The target is cytochrome P450 from Hyphomicrobiales.

Target sequence: MWEAQDILACEEKLRTAMIAGDVETLSELIDDDLVFTDPMGNVMTKEEDLEAHRSRVLCIQRLDLFETAFHPLHGFIVVTTKARLEAMYDQNPVSGTFAYTRIWHQDEHGWRISAGHCSRIGDL

Starting binder: LSLQDYSELVTEQVADFVKDKDIASMRILKRVDDDGNGEYVVAELYYYLEDSPDEKLAIFRFFSLTDWEIEEVN

In silico complex, binder last:
Amino acid sequence: MWEAQDILACEEKLRTAMIAGDVETLSELIDDDLVFTDPMGNVMTKEEDLEAHRSRVLCIQRLDLFETAFHPLHGFIVVTTKARLEAMYDQNPVSGTFAYTRIWHQDEHGWRISAGHCSRIGDL
Amino acid sequence: LSLQDYSELVTEQVADFVKDKDIASMRILKRVDDDGNGEYVVAELYYYLEDSPDEKLAIFRFFSLTDWEIEEVN
Repeated sequence: MWEAQDILACEEKLRTAMIAGDVETLSELIDDDLVFTDPMGNVMTKEEDLEAHRSRVLCIQRLDLFETAFHPLHGFIVVTTKARLEAMYDQNPVSGTFAYTRIWHQDEHGWRISAGHCSRIGDL
Repeated sequence: LSLQDYSELVTEQVADFVKDKDIASMRILKRVDDDGNGEYVVAELYYYLEDSPDEKLAIFRFFSLTDWEIEEVN
């Protein structure tokens, strides 16, 4: 499968690494110049995102995708996902339905996330 | 089964279908049948044929890892 098969594999690798808190794998999948907006509206860098996992401030127990869409666009792929999340953030339980947008680009080392946004969506 | 459990099958079946087509976008989602008892996976594929400006749609419905169907809509 062309780019979609590669990106589906990358998205699953990302999901698994997030649940495991696997900072090494996350670091391989994320561009050094990442721009990511979290559900609170904070714009995060790669190192801030990795530190949330590394420090265990963010611990994800469940991230089950129920919708994924792929939009190839001028040399990158825009992915949207909808997922059910169960997590602890700074000792507080967080659960609900979340929507993500991620922009993947390919470089000499593989596919990497350059930008993303996460929003909590209503009670489903 | 999760949407992720179907991902390899979906990409294999879609790849065979699109080997001679231009892909515009693809959406993969879990659905529940009208009875609310069964889950299945739908892949909605938007594509172009080489000599046509018209965007076409194919719908793949995966009822199990061994039972699926394809509907070409337009």

All structures and binding effects described here are computed predictions, not measurements.

Problem: Binder Arg27, on the first strand, touches target Ala69 and forms a salt bridge with Glu67. Would R27K count as an affinity-maturing swap?

Solution: No, predicted affinity stays flat, and arginine is kept. Lysine makes the same contacts, suggesting that either positive side chain suits Glu67.

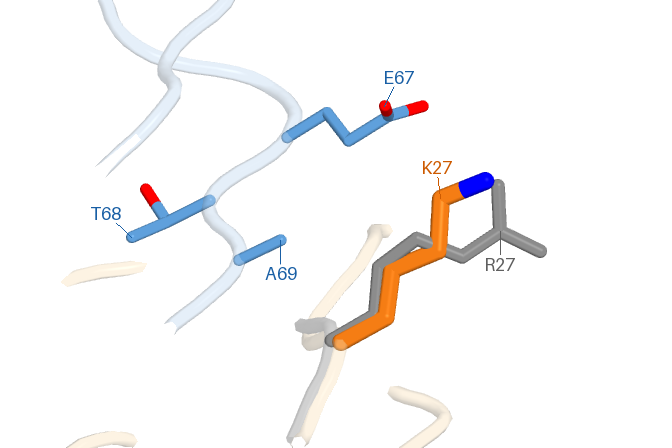
R27K beside target Glu67, Thr68 and Ala69, with the old side chain gray, the new one orange and target residues blue. Dashes in these pictures mark polar contacts in a single prediction; the discussion ignores those that don't recur across predictions.

Problem: Binder Glu8, in the first helix, has no lasting target contact. Does binding go down after E8A?

Solution: Yes, predicted binding goes down, so Glu8 stays. The design has no reliable bound position, which the contacts do not explain.

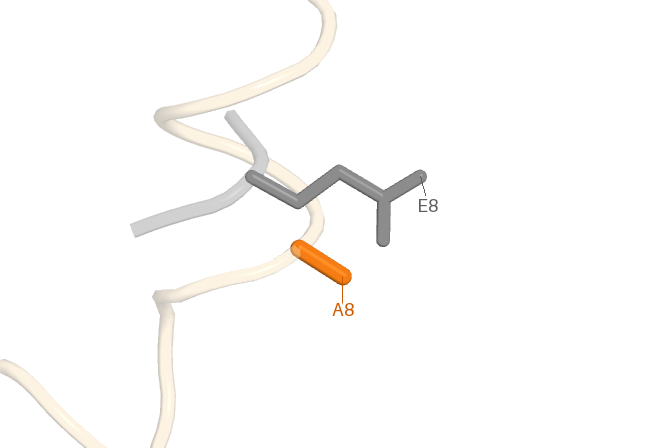
E8A, with no target residue near enough to draw.

Problem: Binder Ser25, on the first strand, rests against target His71. Does S25A affect binding?

Solution: It seems to: modelled binding weakens, and the swap is dropped. The binder's placement becomes uncertain; perhaps this site prefers a polar side chain.

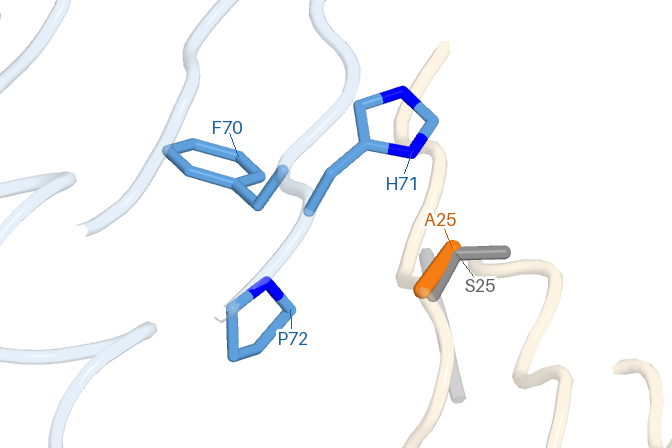
S25A beside target Phe70, His71 and Pro72.

Problem: Binder Val14, in the first helix, makes no consistent target contact. Is binding stronger or weaker with V14A?

Solution: Neither; it is predicted to be about equal, and valine remains. Alanine also lacks steady contacts, so trimming probably costs the interface little.

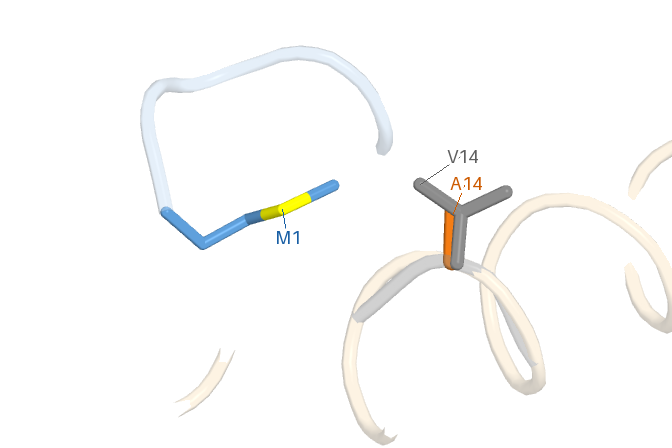
V14A near target Met1.

Problem: Binder Gln4, in the first helix, lies against target Glu12, Arg15 and Leu65. Does Q4M make the association less stable?

Solution: Yes, the predicted association is far less stable, so Gln4 stays. No dependable pose emerges. Methionine lacks glutamine's polar amide, which may suit these charged neighbours better.

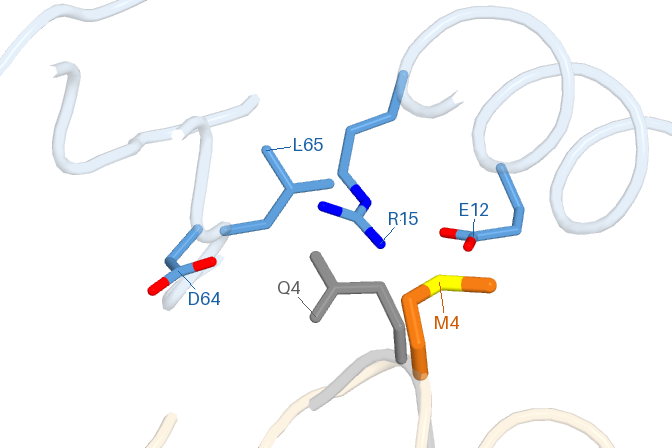
Q4M laid onto the earlier design's pose, with target Glu12, Arg15, Asp64 and Leu65.

Problem: Binder Ala24, on the first strand, only grazes target Pro72. Would A24S mature affinity?

Solution: No, it erodes predicted affinity and is set aside. The design cannot be placed with confidence, and so faint an original contact offers no clear reason.

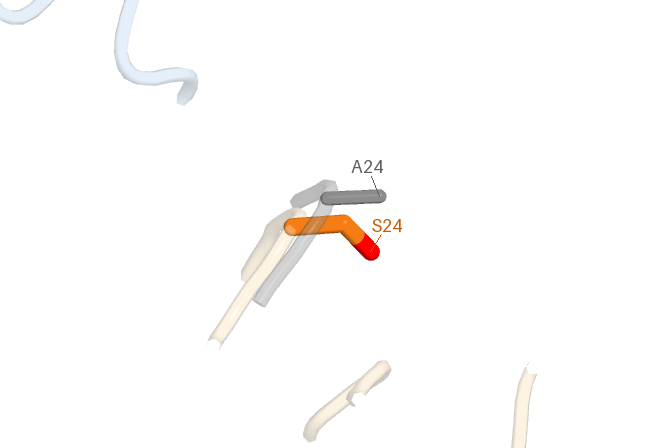
A24S, with no target residue within drawing range.

Problem: Binder Leu29, on the first strand, leans on target Glu67. Does binding drop after L29V?

Solution: No, predicted binding goes up instead, making this the best design so far. Valine still touches Glu67, though binder Thr11 and Val18 lose contact with target Leu8 and Trp2, respectively. Valine's beta-branched shape favors strands and may steady this one as it pairs with the target's.

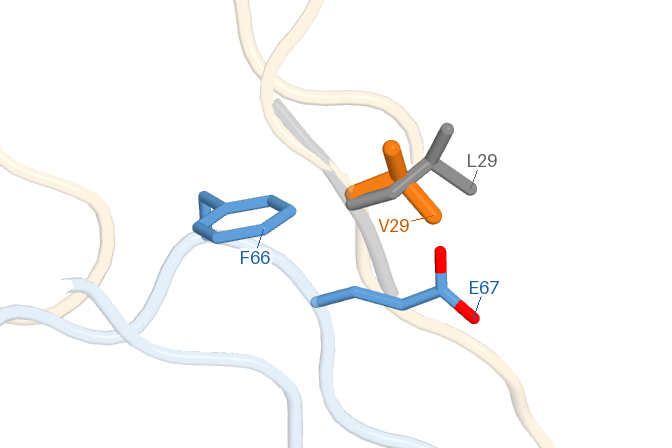
L29V beside target Phe66 and Glu67.

Problem: Binder Lys30, on the same strand, lies against target Phe66, and their backbones hydrogen-bond. Does adding K30G affect binding?

Solution: It seems to: predicted binding improves greatly, and L29V/K30G becomes the best design so far. Glycine keeps the backbone bond without the packing, and the helix contacts rearrange. Binder Gln4 leaves target Glu12 and Arg15, gaining contact with Ile19 and a backbone hydrogen bond to Asp64. Binder Ser7 now hydrogen-bonds to target Glu12, while binder Thr11 leaves target Gln5. Less bulk or a freer backbone may let the helix seat better.

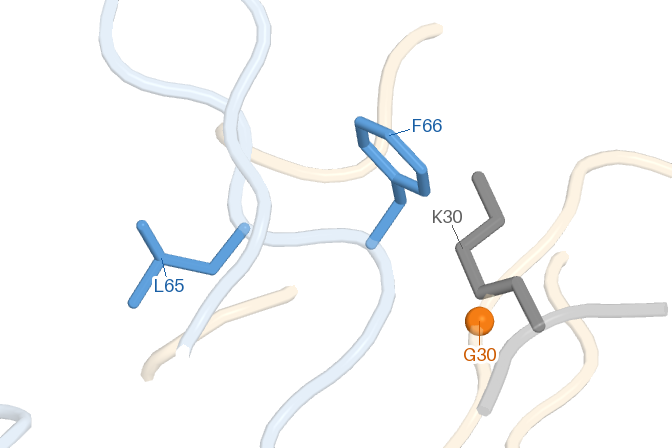
K30G beside target Leu65 and Phe66.

Problem: Binder Ile23, in a loop, touches target Trp2 and Ala4, with a backbone hydrogen bond to Trp2. Is binding stronger or weaker with I23F?

Solution: Much weaker, by prediction, so isoleucine stays. The bound arrangement is unresolved; a rigid aromatic ring may be too bulky beside Trp2.

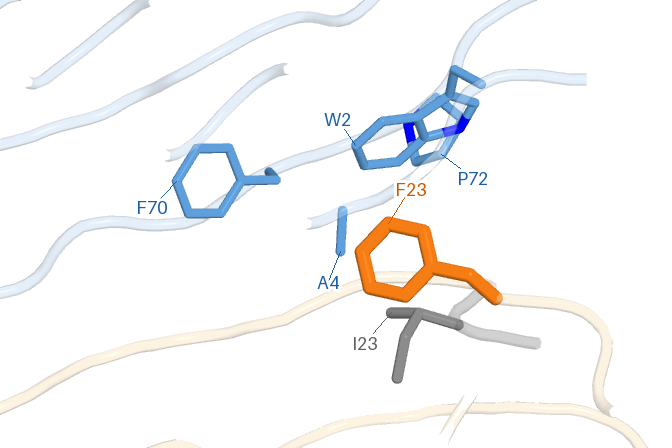
I23F among target Trp2, Ala4, Phe70 and Pro72.

Problem: Binder Ser25 now only brushes target Trp2, Phe70, His71 and Pro72. Does S25K destabilize the association?

Solution: No, computed stability is about the same, and serine is kept. Lysine skims Phe70, His71 and Pro72. Its tolerance fits a preference for polarity, although alanine was tried in an earlier design.

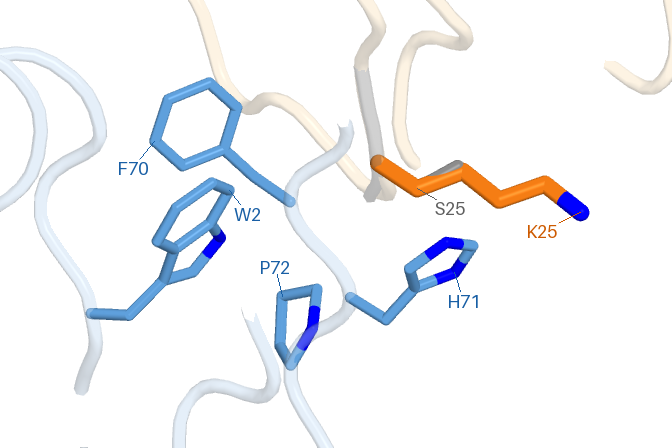
S25K near target Trp2, Phe70, His71 and Pro72.

Problem: Binder Ile28, on the first strand, pairs its backbone with target Thr68 and touches Phe70. Would I28V be an affinity-maturing swap?

Solution: No, expected affinity stays flat, and isoleucine remains. Valine keeps the backbone bond but loses Phe70, suggesting that this packing contributes little.

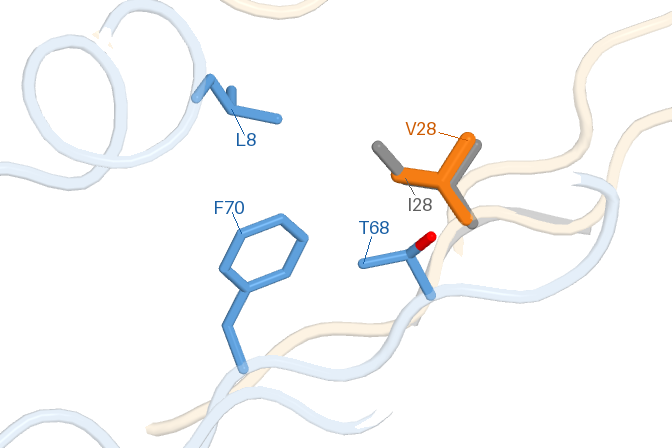
I28V among target Leu8, Thr68 and Phe70.

Problem: Binder Val29 sits against target Glu67. Does binding fall after V29W?

Solution: Yes, predicted binding falls sharply, so valine stays. No trustworthy pose is found. The large indole ring may crowd the paired strands.

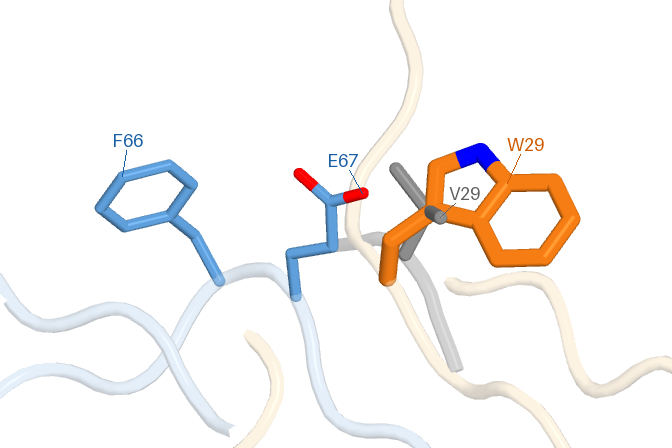
V29W beside target Phe66 and Glu67.

Problem: Binder Ile28 still contacts target Phe70 and the backbone of Thr68. Does I28L affect binding?

Solution: It doesn't appear to in the predictions, and the swap is not carried forward. Like valine, leucine loses Phe70 but keeps the bond to Thr68, so backbone pairing probably matters more than the exact aliphatic shape.

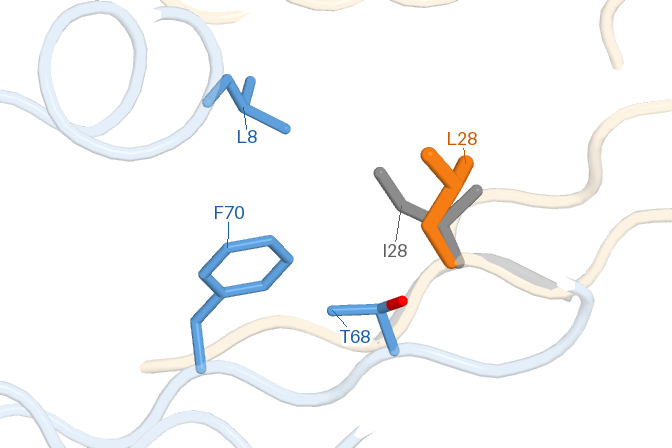
I28L among target Leu8, Thr68 and Phe70.

Problem: Binder Leu3, early in the first helix, nestles against target Asp64 and Phe66. Is binding stronger or weaker with L3Y?

Solution: Far weaker, as modelled, so leucine stays. Tyrosine touches target Leu65 instead. Binder Gln4 loses target Ile19, and binder Arg27 loses its salt bridge to target Glu67. The larger ring seems to shift the binder, disturbing both helix and strand.

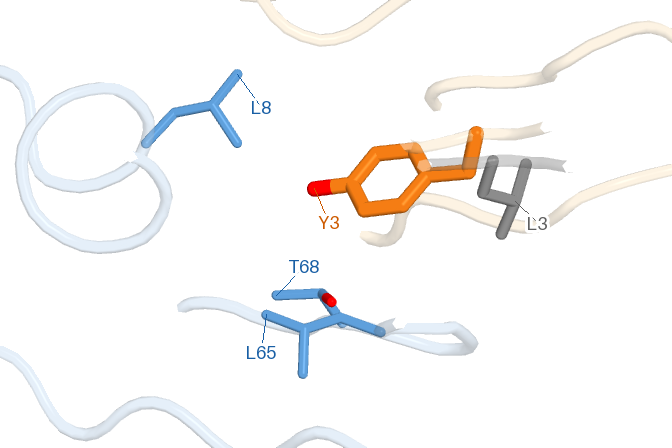
L3Y with target Leu8, Leu65 and Thr68, the old binder laid onto the new pose.

Problem: Binder Thr11, midway along the first helix, meets target Leu8 and Glu12. Does T11L make the association less stable?

Solution: Yes, predicted stability drops greatly, and threonine is kept. Leucine touches target Gln5, Leu8 and Ala9, but binder Ser7 loses its packing against target Arg15, and binder Val18 and Lys19 lose target Gln5. The extra bulk may lever the helix off its other supports.

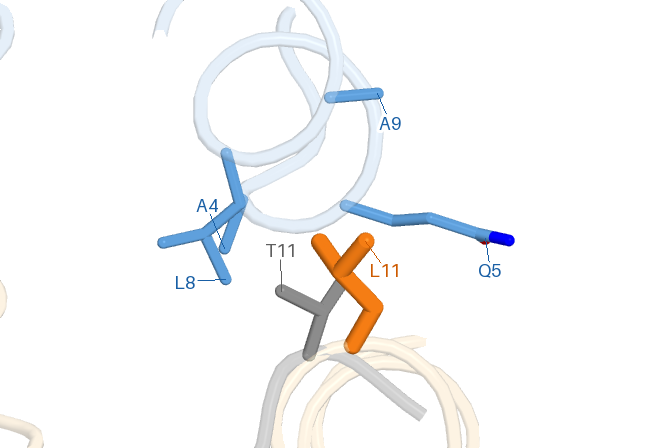
T11L with target Ala4, Gln5, Leu8 and Ala9, the old binder laid onto the new pose.

Problem: Binder Val29 contacts target Glu67. With Gly30 in place, does binding go down when V29L restores the original leucine?

Solution: Yes, predicted binding goes down steeply, so valine remains. The binder has no convincing placement. Together with the tryptophan result, this suggests a preference for a compact, strand-favoring residue.

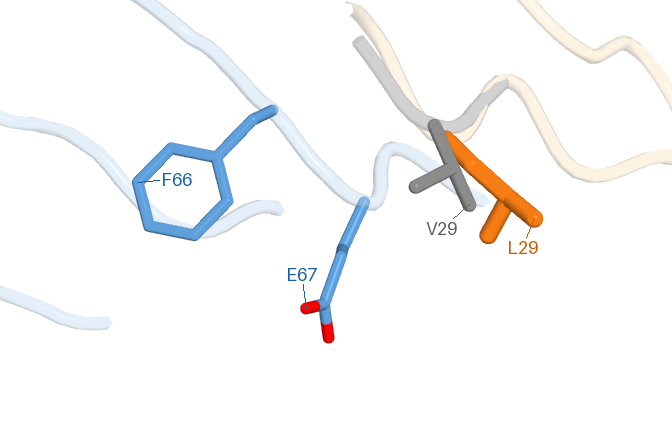
V29L beside target Phe66 and Glu67.

The best design overall is L29V/K30G, predicted to bind far better than the start: LSLQDYSELVTEQVADFVKDKDIASMRIVGRVDDDGNGEYVVAELYYYLEDSPDEKLAIFRFFSLTDWEIEEVN

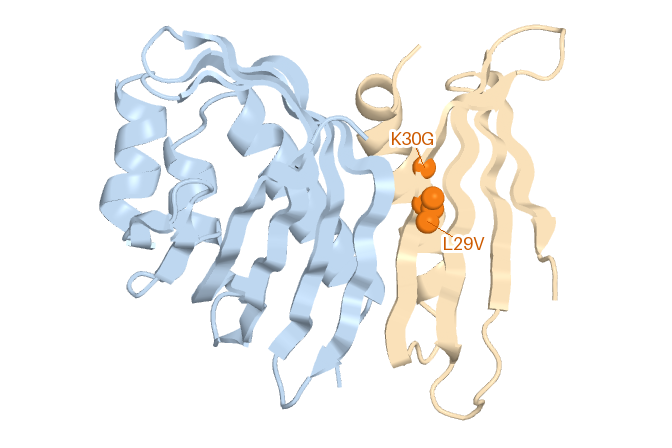
The final complex, with the target pale blue, the binder pale orange and the L29V/K30G swaps as orange spheres.

The predictions favor a binder strand whose residues 26, 28 and 30 pair backbones with target Phe70, Thr68 and Phe66. Valine does best at binder position 29, and glycine beats lysine at 30. Arginine or lysine at 27 complements target Glu67, while 28 accepts isoleucine, valine or leucine. Binder Met26, never varied, fits among target Trp2, Ala4, Leu8 and Phe70.

On the binder's helix and loop, they favor aliphatic Leu3 and Ile23, polar Gln4 and compact Thr11, with Ser7 hydrogen-bonding to target Glu12 and Arg15. They disfavor aromatic rings at binder positions 3, 23 and 29, leucine at 11 or 29, and methionine at 4. E8A, A24S and S25A also weaken predicted binding, so sparse contact does not mean a position is free to change.